# Substitutions in a minibinder against a Bradyrhizobium DUF4325 protein

The target is a DUF4325 domain-containing protein from Bradyrhizobium, possibly a single domain of it. The site is a mostly helical surface combining hydrophobic and charged side chains. All structures and outcomes here are computed, without experimental confirmation.

Target sequence: MRYPYINMRELTGIDVLSSASDGRAGFKAMLEKIQTDPASPTPLVIDFAGITVATASYLREAIFNLKTFLRGSNSKFYPVVANANAVVLDELAVIADARKENLLAADVSPAGAVENQHIIGQLDPKQASTFERVTGLGRTTAGDLNRMFGEADGVTAPTVWNNRLASLAAAGLILEFTQGRAKFYQPLFTEAS

Starting binder, 63 residues: MDDDDDDDDDDELFEEITELMGRARKKNAGNPEAKQYLFKAFFAYLDGEISAEDILEILAEYL

The binder's first two helices cover target Phe27, Leu31 and Phe69, flanked by target Arg24, Lys28, Arg60, Glu61 and Arg99. Each candidate modifies the baseline, the best design so far. Substitutions always refer to the binder.

## Asp5Ile/Arg23His

Binder Asp5, in the N-terminal loop, has no stable target contact, while Arg23, in helix 1, grazes target Gly72. With Asp5Ile/Arg23His in place, the binder is predicted to underperform the baseline. Ile5 remains free and His23 still grazes Gly72, so the contacts neither explain the loss nor assign it to one substitution.

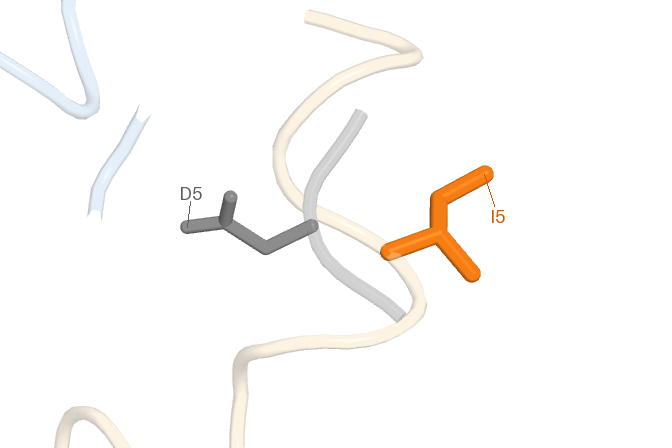
Asp5Ile, with the old binder overlaid on the new pose, the old side chain gray and the new orange; target residues, blue in close-ups, are too distant to be drawn. Throughout, dashed lines are the polar contacts of just the one model drawn; a bond that most other predictions lack is treated as absent in the text.

## Tyr45Phe

Binder Tyr45, in helix 2, makes no lasting contact with the target. Carrying Tyr45Phe, the binder is expected to bind worse than the baseline. Phe45 is equally uninvolved, but binder Glu15 stops resting against target Glu61. Any effect of removing the hydroxyl is probably indirect.

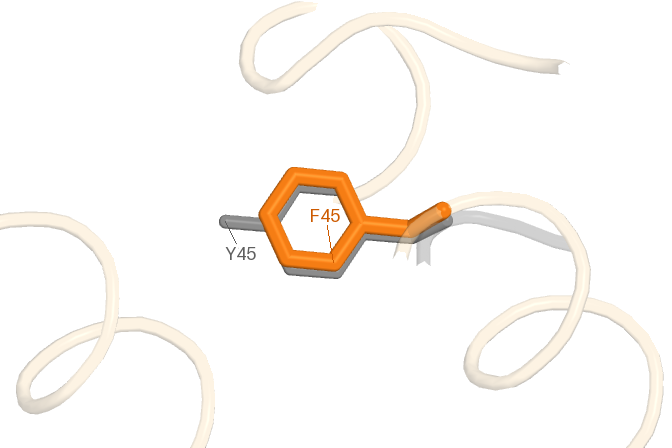
Tyr45Phe, with no target residue near enough to draw.

## Lys26Arg

Binder Lys26, in helix 1, lies against target Ser73. Next to the baseline, the Lys26Arg variant binds better in the prediction. Arg26 spans target Gly72, Ser73 and Asn74 and hydrogen-bonds to the backbone of Arg71. Its broad guanidinium group plausibly suits the exposed carbonyls where this target helix ends. The substitution is carried forward.

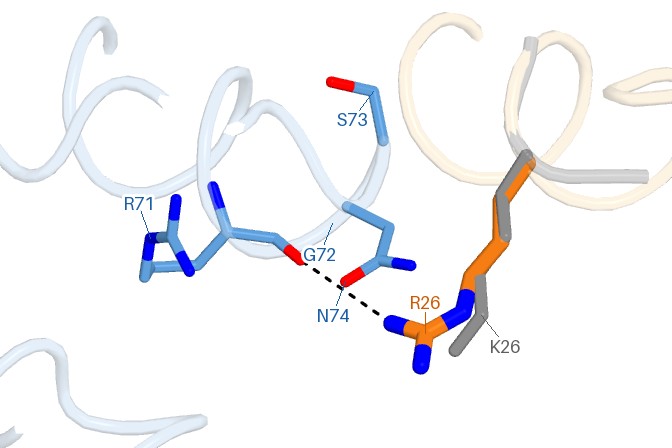
Lys26Arg with target Arg71, Gly72, Ser73 and Asn74.

## Ala60Tyr

Binder Ala60, in helix 3, has no persistent target contact. For the Ala60Tyr variant, the modelled interface binds worse. The added ring finds no partner, and although binder Arg26 gains a hydrogen bond to the backbone of target Gly72, nothing in the contacts accounts for the decline.

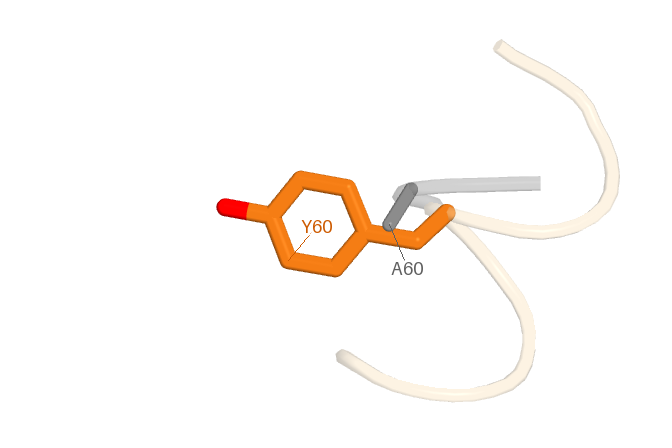
Ala60Tyr, with no target residue in drawing range.

## Arg23Ser

Binder Arg23 only brushes target Gly72. Arg23Ser is likely a setback for predicted binding. Ser23 keeps that light touch, and binder Arg26 gains a hydrogen bond to the Gly72 backbone. Serine and histidine both favor helices less than arginine and lack its reliable positive charge, which could underlie this loss and that of Asp5Ile/Arg23His.

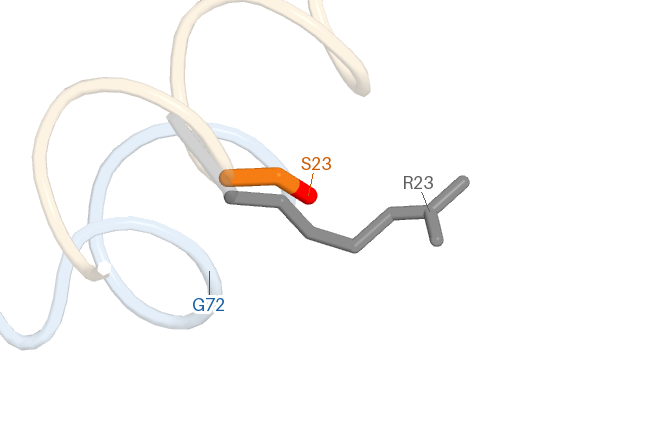
Arg23Ser beside target Gly72.

## Gly22Ala

Binder Gly22, in helix 1, makes marginal contact with target Phe69, Gly72 and Ser73. When Gly22Ala is introduced, computed binding goes up. Ala22 sits firmly against the same residues. Its methyl group probably fills a shallow gap while also steadying the helix. The substitution joins Lys26Arg in the baseline.

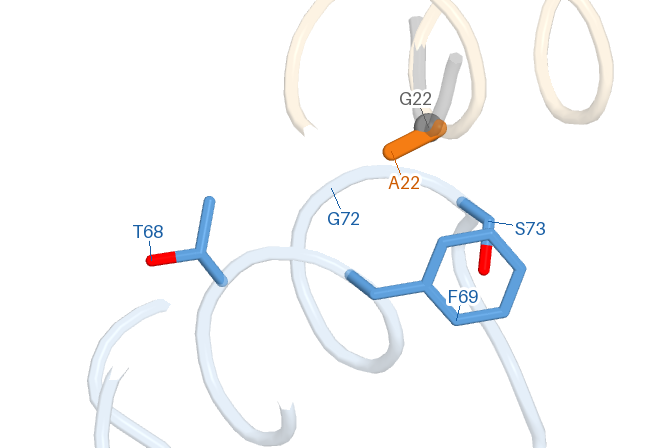
Gly22Ala with target Thr68, Phe69, Gly72 and Ser73.

## Asp7Glu

Binder Asp7, in the N-terminal loop, holds no steady contact. With Asp7Glu in place, the binder is predicted to roughly match the baseline. The longer side chain keeps the charge and still engages nothing, which may be why it matters little. The baseline retains Asp7.

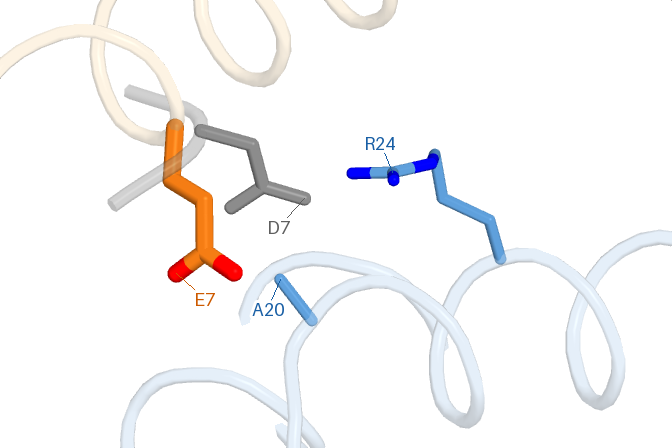
Asp7Glu near target Ala20 and Arg24.

## Glu15Asp

Binder Glu15, in helix 1, forms salt bridges with target Arg60 and Arg99, close to the like-charged target Glu61. Carrying Glu15Asp, the binder is expected to bind far worse than the baseline. Asp15 loses the salt bridges yet stays near Glu61, and binder Asp11 no longer leans on Glu61. The shorter side chain seems to keep the repulsion without the compensating attraction.

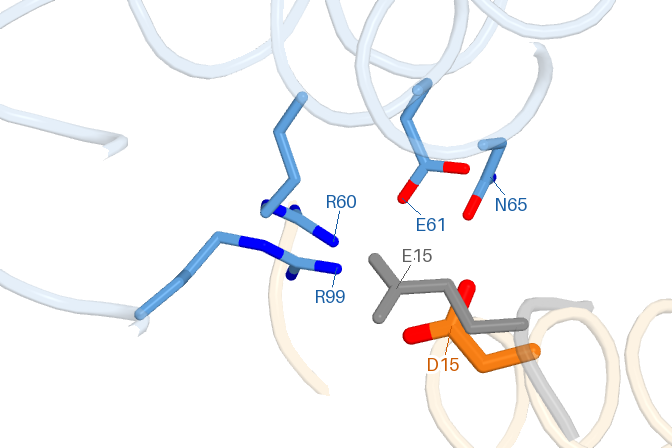
Glu15Asp with target Arg60, Glu61, Asn65 and Arg99.

## Asp5Thr

Binder Asp5 has no regular partner on the target. Next to the baseline, the Asp5Thr variant binds about equally well in the model. Thr5 is also unengaged, suggesting that this loop position does not need its charge. The substitution is not kept.

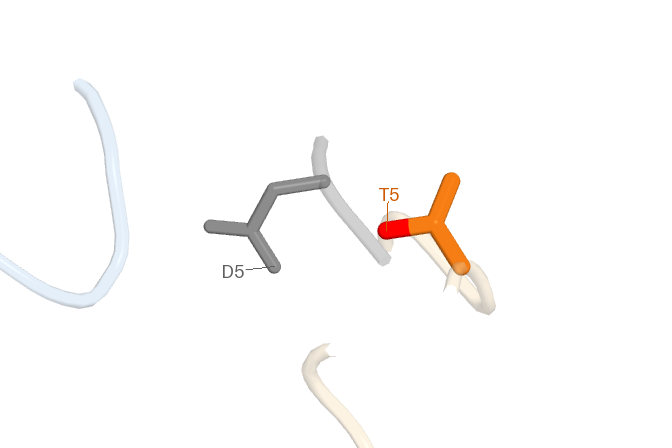
Asp5Thr, with the old binder overlaid on the new pose and no target residue close enough to show.

## Asp11Asn

Binder Asp11, in helix 1, forms salt bridges with target Arg24 and Arg60 but also presses against the negative Glu61. For the Asp11Asn variant, the predicted interface binds about as well as before. Asn11 hydrogen-bonds to Arg24 and still touches Glu61, while binder Arg26 regains its bond to the target Arg71 backbone. Lost attraction and relieved repulsion may roughly cancel. Asp11 stays.

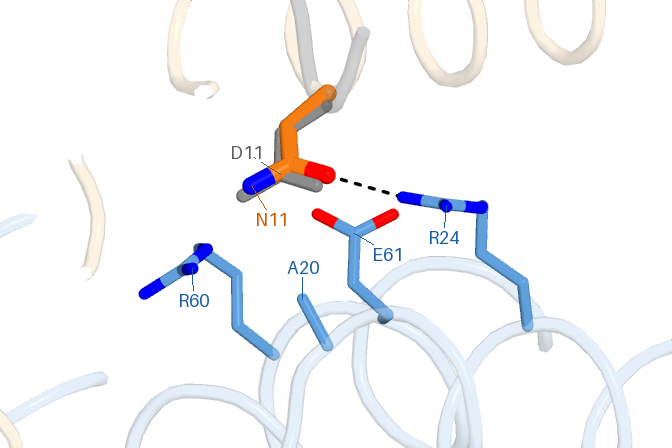
Asp11Asn with target Ala20, Arg24, Arg60 and Glu61.

## Asp11Val/Ala22Val

Binder Asp11 pairs with target Arg24 and Arg60 beside Glu61, and binder Ala22 nestles against target Phe69, Gly72 and Ser73. Asp11Val/Ala22Val is likely a large setback for predicted binding. Val11 only skims Arg24 and Glu61, while Val22 keeps alanine's partners. Binder Phe42 gains target Phe69, but binder Phe14 loses target Asn65 and Glu15 loses its salt bridges. Branched valine might crowd the shallow spot at position 22 and shift the helix, though neither substitution is tested alone.

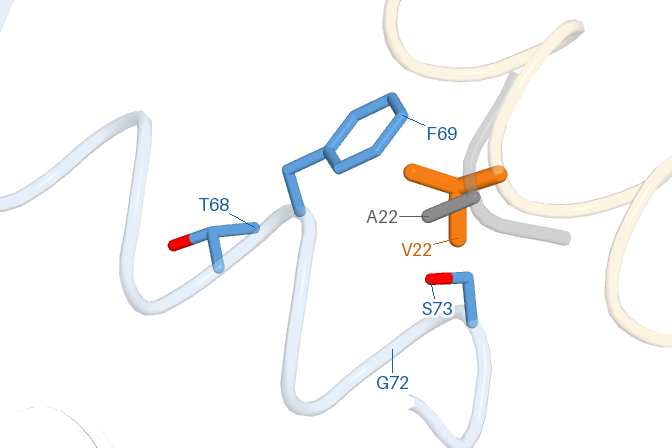
Ala22Val with target Thr68, Phe69, Gly72 and Ser73.

## Thr18Val

Binder Thr18, in helix 1, rests on target Phe27, Asn65 and Phe69. When Thr18Val is introduced, modelled binding goes up. Val18 keeps these neighbors and adds target Thr68, while binder Glu15 gives up both its salt bridge to target Arg60 and its proximity to Glu61. Exchanging a hydroxyl for a methyl preserves the shape and probably suits the aromatic surroundings better. The substitution is carried forward.

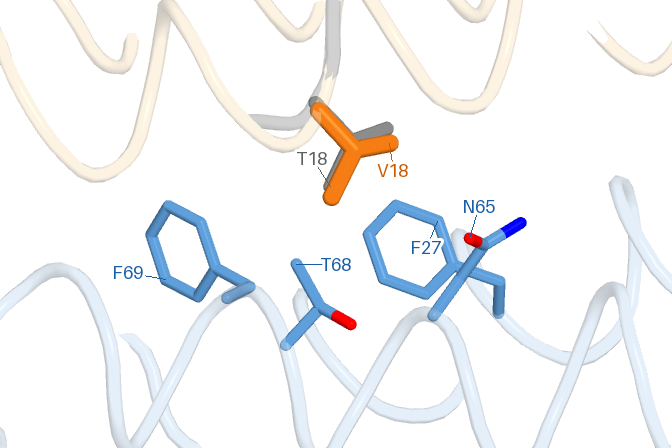
Thr18Val with target Phe27, Asn65, Thr68 and Phe69.

## Phe39Tyr

Binder Phe39, in helix 2, contacts target Gln35 and Phe69. With Phe39Tyr in place, the binder appears to match the baseline in predicted binding. Tyr39 additionally reaches target Leu31, while binder Val18 loses target Thr68. The hydroxyl seems tolerated without net benefit, and Phe39 remains.

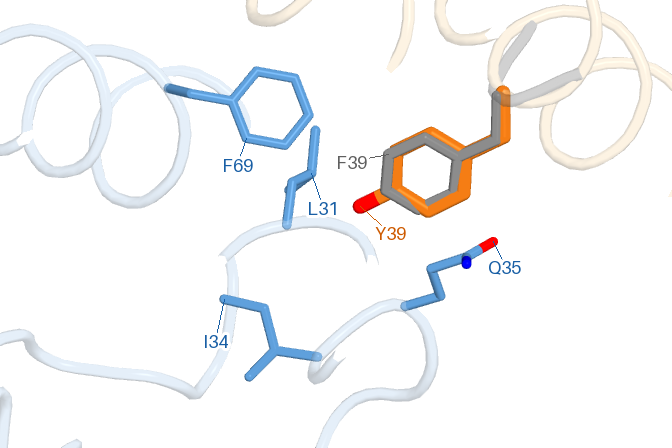
Phe39Tyr with target Leu31, Ile34, Gln35 and Phe69.

## Glu15Ala/Phe39Thr

Binder Glu15 now pairs only with target Arg99, and binder Phe39 lies against target Gln35 and Phe69. Carrying Glu15Ala/Phe39Thr, the binder is expected to bind much like the baseline. Ala15 merely brushes target Asn65, and Thr39 grazes Gln35. Binder Phe42 picks up Phe69 and Arg26 bonds to the target Arg71 backbone, perhaps compensating. Unlike aspartate, alanine leaves no unpaired charge near target Glu61, which may explain the milder result, although the baseline and the accompanying substitution also differ. Neither change is kept.

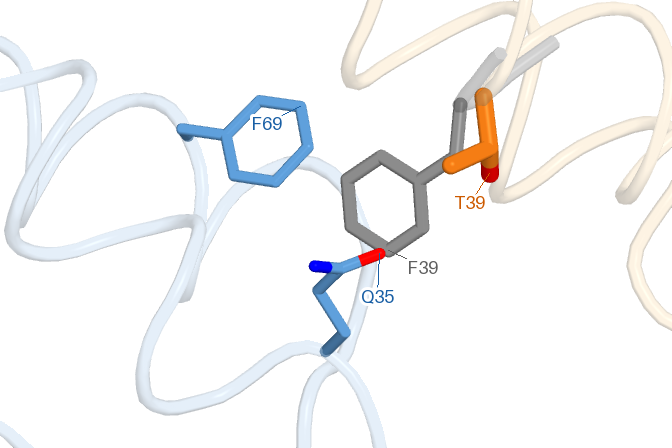
Phe39Thr with target Gln35 and Phe69.

## Asp11Ile/Met21Ala

Binder Asp11 still bridges target Arg24 and Arg60 next to Glu61, and binder Met21, in helix 1, touches target Phe69. Next to the baseline, the Asp11Ile/Met21Ala variant is predicted to bind better. Ile11 lies along Arg60, and Ala21 only skims Phe69. Binder Asp6 and Asp10 take over the salt bridges to Arg60 and Arg24, respectively, and binder Phe42 meets Phe69. The arginines thus stay paired with less apparent repulsion from Glu61, but the gain cannot be credited to either substitution alone. Both are kept.

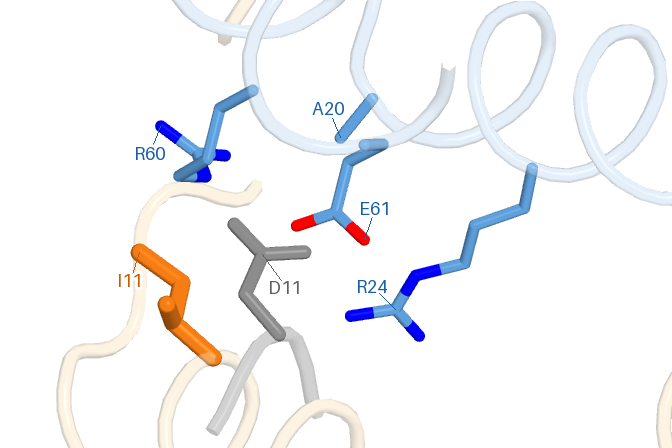
Asp11Ile with target Ala20, Arg24, Arg60 and Glu61.

## The resulting design

The best design combines Asp11Ile/Thr18Val/Met21Ala/Gly22Ala/Lys26Arg. Its interface is modelled with confidence, and its predicted binding is far better than that of the starting binder.

Final sequence: MDDDDDDDDDIELFEEIVELAARARRKNAGNPEAKQYLFKAFFAYLDGEISAEDILEILAEYL

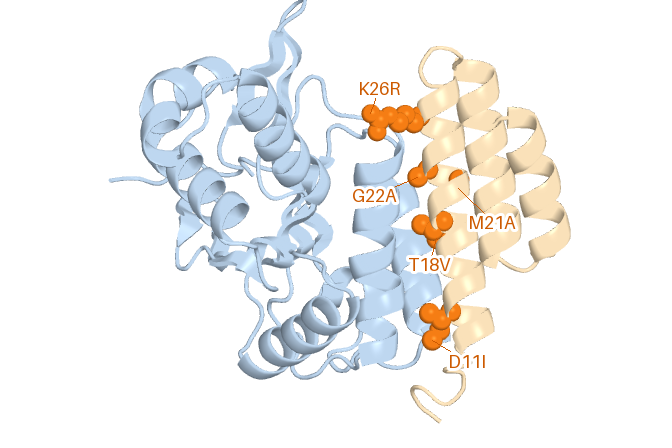
The final complex, with the target pale blue, the binder pale orange and side chains that differ from the start as orange spheres.

## What the target favors

The predictions favor a hydrophobic center over target Phe27, Leu31 and Phe69. Binder Phe14, Phe42, Phe43 and Leu46 supply much of it, though they are never varied, and position 18 does better with valine than threonine. Near target Gly72 and Ser73, the preferred side chains are a small alanine at binder position 22 and an arginine at 26. Position 39 appears more permissive.

Around this center, acidic binder residues meet the target's positive charges: Asp6 with Arg60, Asp10 with Arg24, Glu15 with Arg99 and Asp47 with Lys28. Position 11 need not be acidic, and isoleucine there is favored together with alanine at 21.

The predictions argue most strongly against aspartate at binder position 15, left unpaired beside target Glu61, and against valines at 11 and 22 together. They also favor retaining binder Arg23, Tyr45 and Ala60, despite their having little or no contact with the target.